Replacements in a minibinder against a CENP-V/GFA domain-containing protein

The target was a CENP-V/GFA domain-containing protein from Pseudomonadota.

Target sequence: MTTYPGSCHCGAIKIAYTTDKAPEAMRVGRCACSFCRRHGARTSGDPAGSVEFRAEPGSLSRYRFGLGITDYLLCAKCGTYVGAVMPDDNGQESGQLGIVNVNSLDIRDTFDPAPPLHVYDGEDEARRRARRRKFWMKTTVIA

Starting binder: GYTLESGAELARAITRRYYQIAEDADEEIDQLYERSARIVVEYREEPSQEGFDQMAEILRRLLQ

Predicted starting complex, target first:
Amino acid sequence: MTTYPGSCHCGAIKIAYTTDKAPEAMRVGRCACSFCRRHGARTSGDPAGSVEFRAEPGSLSRYRFGLGITDYLLCAKCGTYVGAVMPDDNGQESGQLGIVNVNSLDIRDTFDPAPPLHVYDGEDEARRRARRRKFWMKTTVIA
Amino acid sequence: GYTLESGAELARAITRRYYQIAEDADEEIDQLYERSARIVVEYREEPSQEGFDQMAEILRRLLQ
Repeated sequence: MTTYPGSCHCGAIKIAYTTDKAPEAMRVGRCACSFCRRHGARTSGDPAGSVEFRAEPGSLSRYRFGLGITDYLLCAKCGTYVGAVMPDDNGQESGQLGIVNVNSLDIRDTFDPAPPLHVYDGEDEARRRARRRKFWMKTTVIA
Repeated sequence: GYTLESGAELARAITRRYYQIAEDADEEIDQLYERSARIVVEYREEPSQEGFDQMAEILRRLLQ
């Protein structure tokens, strides 16, 4: 297991992405939704890995839209979109799954500049949760 | 030939292909990807013709 560090642009949110995958084997993609396209996001998850987002007090913004089951994490100071989390089916943060925006990792320049684009807009809640249980990862948010 | 660069390119191609089909992938396809991910870790430490050929075969199987 290796931990890949990162942060938002101003440093108020620290990221620690832990995985046994080398960068070339990390699953990195793009979501076609209008939020992700506006950010130019490239995101990664590893069901055998984990990610921690550690925010200075007052620096974390949580944004929701669509199905309302996903917190999109932005830095309230610099606006960087750092990752997304989905609480478990019971709304418990202890079982939450997430992904990291690899644009905010220190190794960001090693990734494909145009990774696969996926369209998820047609998923209902059940399909979205099932897909994320397979591909998203254990996520901790310390704010 | 097998270099650090050519092995990295091959590993990225495998990962890219896997991600394109992963929503419908069965357990065999998942295992091929996980095997390639382990091979590239070893290959980065010590490039070899064997590691390169194994990744190339995995990619050929994923393209079918």

All structures were predicted, and every binding outcome was inferred from them rather than measured.

The first mutant replaced A with K at position 8, in the binder's first helix, where the alanine lay against target E24. The predicted interface was more stable, and this mutant became the parent. K8 still touched E24, and binder R12 gained a salt bridge to it, although binder R44 left target A22. Added positive charge probably suited this acidic spot.

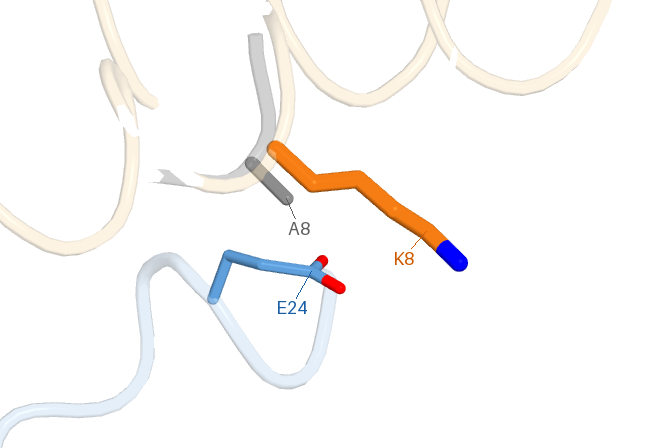
A to K at position 8 beside target E24, with the old side chain gray, the new one orange and target residues blue. Dashes in these pictures mark polar contacts in a single prediction; the discussion ignores those that don't recur across predictions.

Binder T15, which hydrogen-bonded to the backbone of target E24 and touched A25 and R27, was next changed to E. The mutant was expected to bind far worse. E15 reached target A25, M26, R27 and the V28 backbone, but the E24 bond disappeared, and binder R12, R16 and Q20 each lost a contact. Fitting the longer side chain may have displaced the first helix.

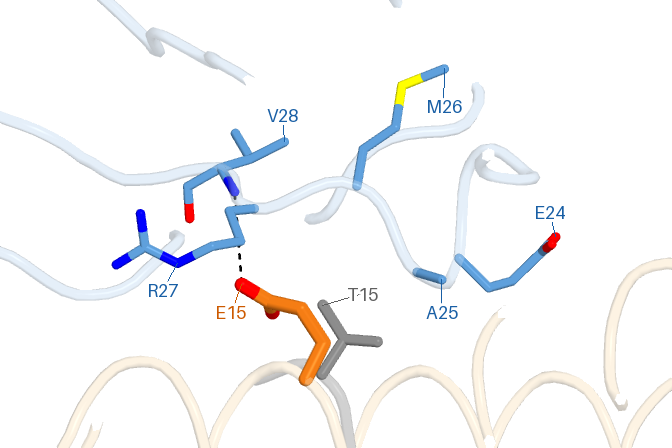
T to E at position 15, with target E24 through V28.

In the second helix, V to Y at position 40 replaced a residue that only grazed target A22, E24 and A25. Predicted affinity was conserved, and the parent was retained. The tyrosine lay against A22 and hydrogen-bonded to E24, but binder T15 switched backbone partners, R16 and Q20 lost contacts, and E34 neared acidic target residues. Gains and losses apparently cancelled.

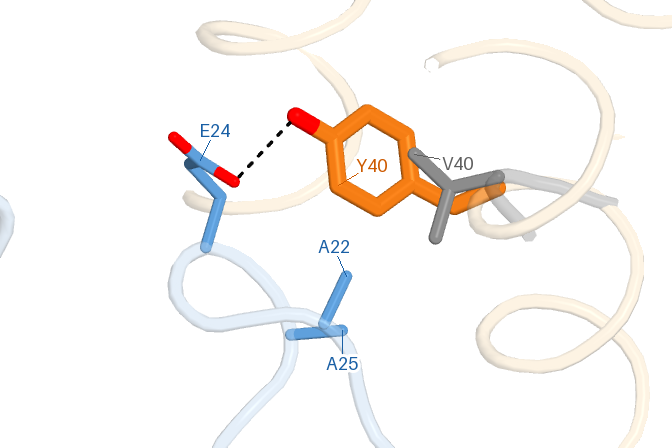
V to Y at position 40, with target A22, E24 and A25.

A to P at position 11 altered a first-helix residue in marginal contact with target E24. The computed effect on binding was strongly detrimental. The mutant could not be placed reliably on the target, possibly because proline, which lacks a backbone amide hydrogen, disrupted the helix.

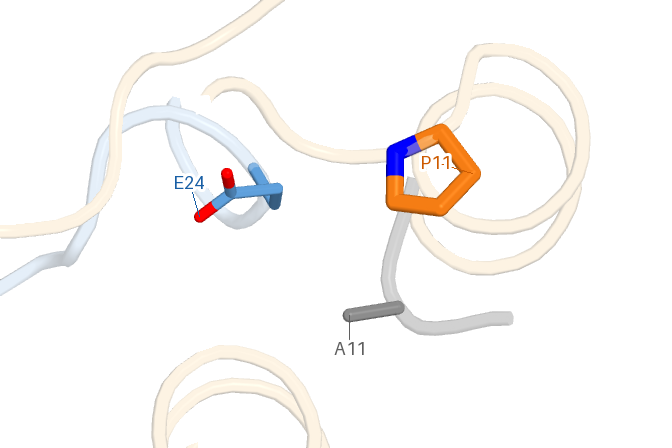
A to P at position 11, overlaid on the parent's pose near target E24.

Binder A37, resting against target K21 from the second helix, was changed to G. Relative to the parent, modelled binding was reduced. The glycine lost K21 and only brushed target A25. Removing the methyl group probably cost both packing and helix stability.

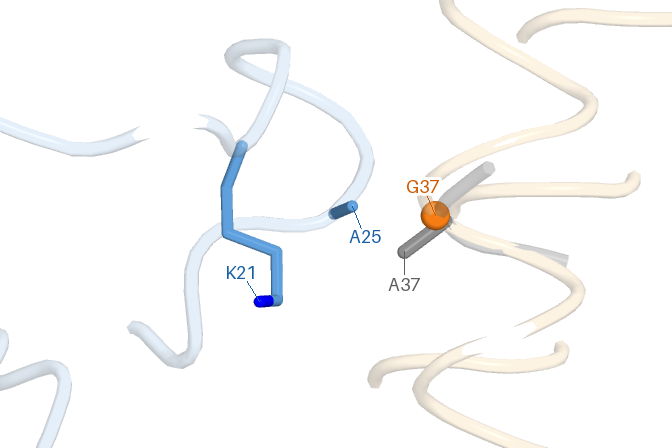
A to G at position 37, with target K21 and A25.

Y to A at position 33 replaced a ring that contacted target K21 and R27 and hydrogen-bonded to the A25 backbone. The predicted interface was less stable. Alanine made no lasting target contact, and binder Y18 also lost R27, suggesting that the tyrosine had helped to position that arginine.

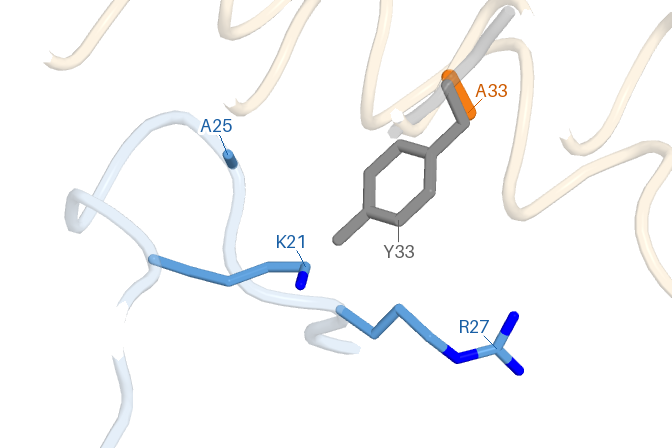
Y to A at position 33, with target K21, A25 and R27.

The neighbouring binder residue, E34, formed a salt bridge with target K21 and was changed to P. This mutant was predicted to bind far worse. Proline held no persistent contact with the target, and distortion of the second helix may have compounded the loss of the charge pair.

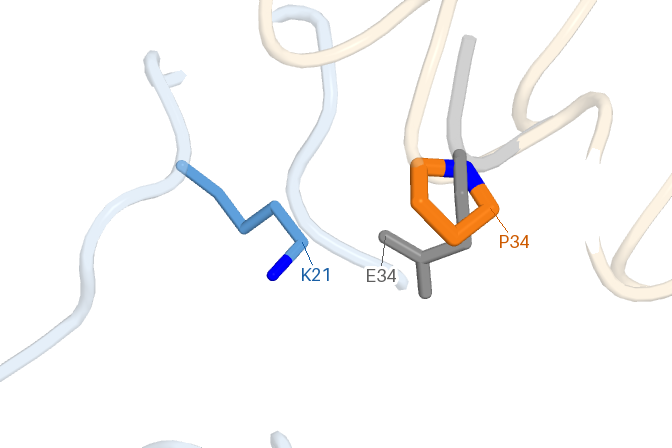
E to P at position 34, with target K21.

T to K at position 15 again replaced the threonine beside target E24, A25 and R27. Computed affinity was severely compromised, and no dependable binding pose emerged. Since glutamate had also fared badly, the site seemed to lack room for a long side chain of either charge.

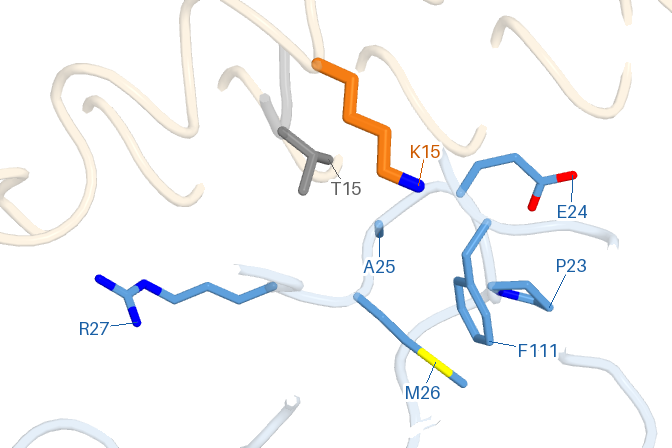
T to K at position 15, with target P23 through R27 and F111.

D to W at position 30 replaced the second-helix aspartate that paired with target K134. The predicted effect was highly unfavorable. The binder's placement became uncertain, so new contacts could not be assigned; the lost salt bridge, the bulky indole or both could have been responsible.

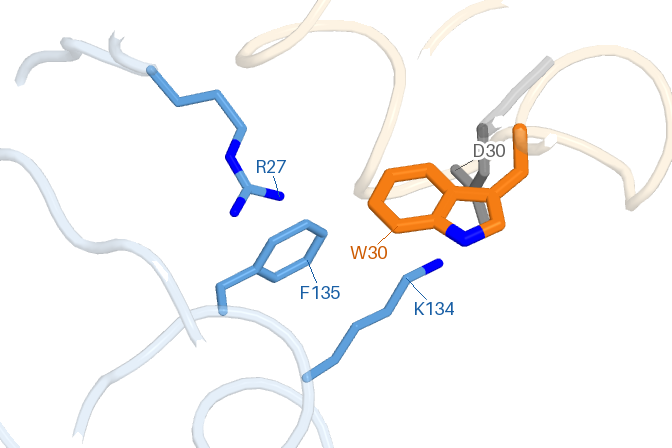
D to W at position 30, overlaid on the parent's pose with target R27, K134 and F135.

L to Q at position 4 changed a first-helix residue with no consistent target contact. Modelled binding fell below that of the parent. Glutamine also stayed off the target, but binder K8 lost its contact with target E24 and R12 its salt bridge, while binder A11, V40 and R44 gained contacts nearby. The effect was presumably indirect, perhaps through altered packing of the binder's helices.

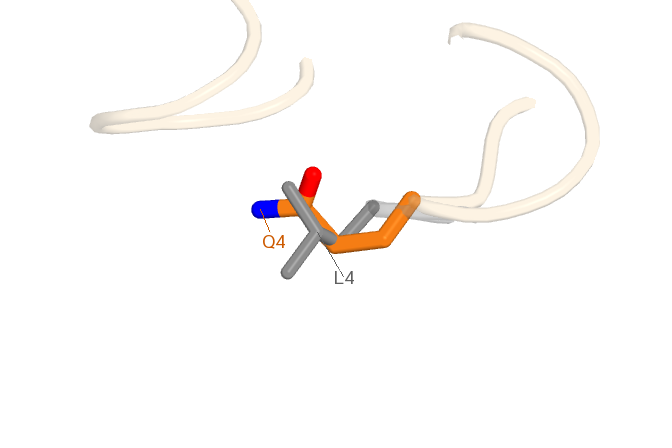
L to Q at position 4, with no target residue near enough to be drawn.

Binder Y18, which lay against target R27, was changed to W. The predicted interface was about as stable as before, and the replacement was not kept. Tryptophan preserved the R27 contact, although binder Y33 lost its own. Either aromatic ring seemed able to cover the arginine.

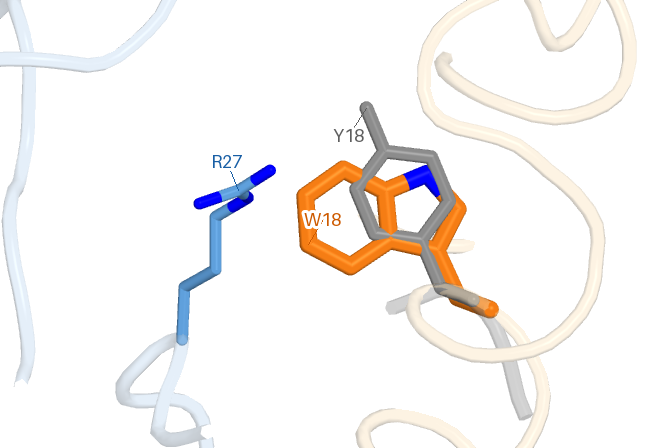
Y to W at position 18, with target R27.

K to Y at position 8 exchanged the lysine next to target E24. The resulting binder was expected to bind much worse. Tyrosine still touched E24, so the contacts alone did not explain the drop. Alanine and tyrosine both trailed lysine, consistent with a preference for positive charge.

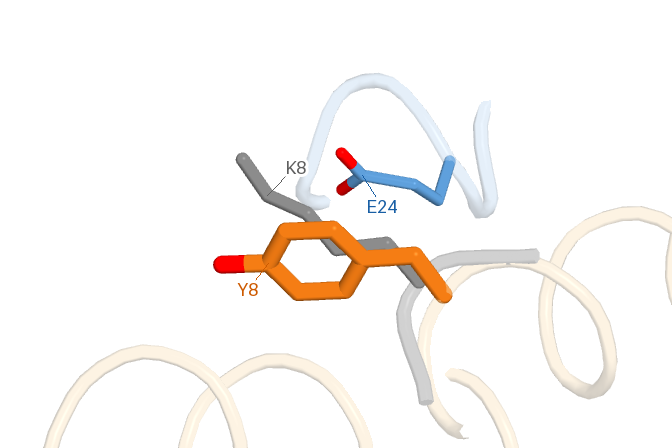
K to Y at position 8, with target E24.

In the loop between the binder's first two helices, A to F at position 22 enlarged a residue that touched target F135. Predicted affinity improved, and this mutant, which retained K8, became the parent. The phenylalanine contacted both target F135 and H118, and binder Y19 gained a backbone hydrogen bond to H118. The ring probably filled space beside these aromatic residues.

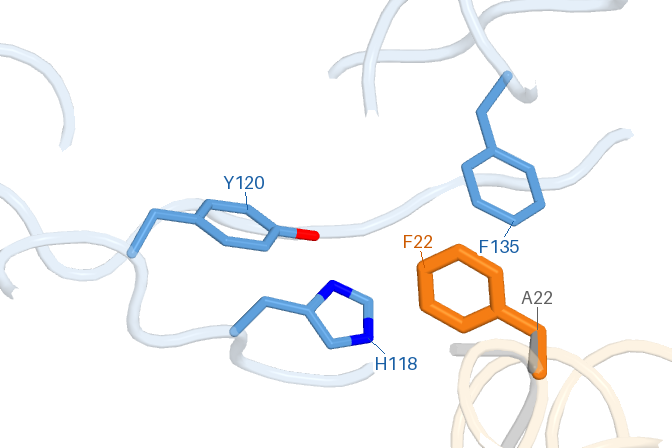
A to F at position 22, with target H118, Y120 and F135.

That phenylalanine, in contact with target H118 and F135, was then changed to L. The computed effect was neutral, and F22 stayed. Leucine touched only F135, suggesting that hydrophobic bulk beyond alanine mattered more than aromaticity or the H118 contact.

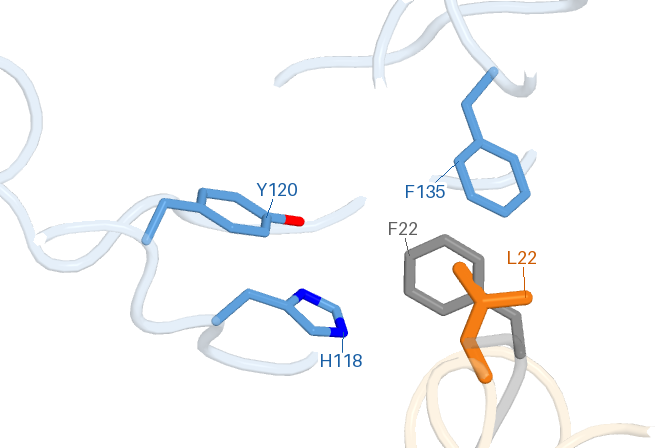
F to L at position 22, with target H118, Y120 and F135.

A to D at position 37 revisited the alanine against target K21. Compared with the parent, predicted binding was greatly reduced, and the model gave no trustworthy pose. Despite the nearby lysine, a carboxylate may have been too costly to bury here. Aspartate, like glycine, also favors helices less than alanine does.

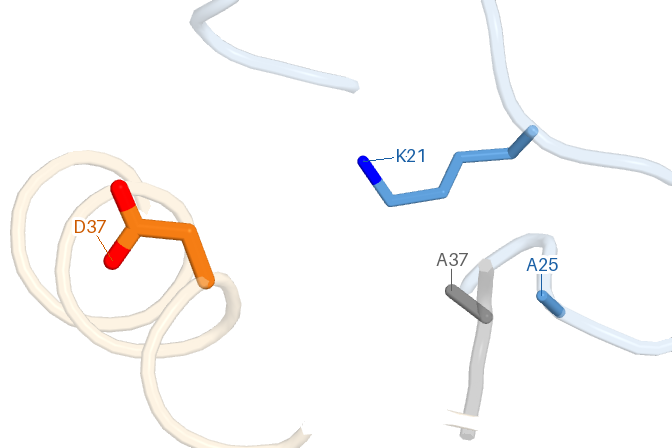
A to D at position 37, overlaid on the parent's pose with target K21 and A25.

Y to E at position 19 replaced a first-helix residue that contacted target R27, V28, G29 and H118, with a backbone hydrogen bond to H118. The predicted interface was far more stable, and the replacement was kept. E19 formed a salt bridge with R27, hydrogen-bonded to H118 and touched V28, G29 and P116. Binder T15 and F22 picked up contacts with R27, and binder E23 hydrogen-bonded to target Y120, while F22 left H118. Pairing the arginine's charge while preserving the surrounding packing was the likely benefit.

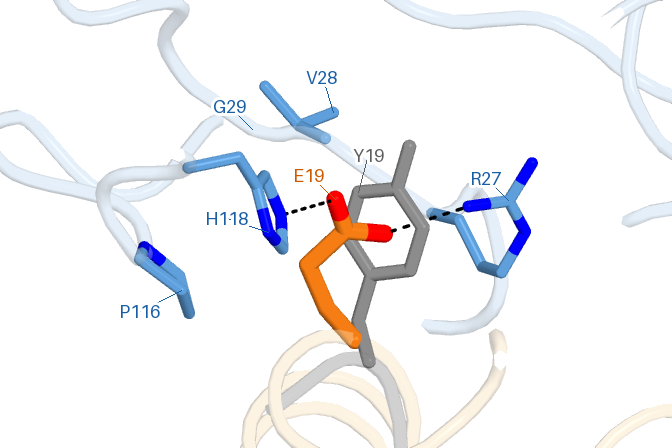
Y to E at position 19, with target R27, V28, G29, P116 and H118.

The best design combined A to K at position 8, Y to E at position 19 and A to F at position 22. It was predicted to bind far better than the starting binder, with a confidently modelled interface.

Final binder: GYTLESGKELARAITRRYEQIFEDADEEIDQLYERSARIVVEYREEPSQEGFDQMAEILRRLLQ

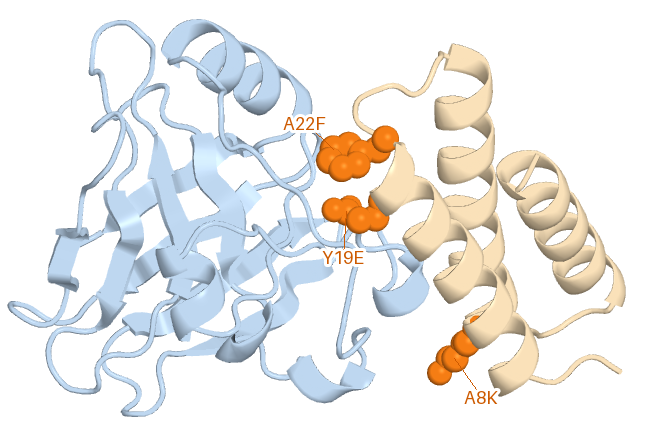
The final complex, with the target pale blue, the binder pale orange and the side chains that differ from the start as orange spheres.

Overall, the predictions favored a binder that matched the target's charges. Basic residues at binder positions 8, 12 and 44 formed salt bridges with target E24, while glutamate at 19 paired with target R27, flanked by an aromatic ring at 18 and tyrosine at 33. Binder R16 paired with target D112, and binder E34 with target K21. A sizeable hydrophobic residue at 22, either F or L, suited target F135.

The predictions also favored keeping threonine at 15, alanine at 37 and leucine at 4, although that leucine lay off the interface. They disfavored long charged side chains at 15, glycine or aspartate at 37, alanine at 33, tyrosine at 8, tryptophan in place of D30, and proline at the helical positions 11 and 34.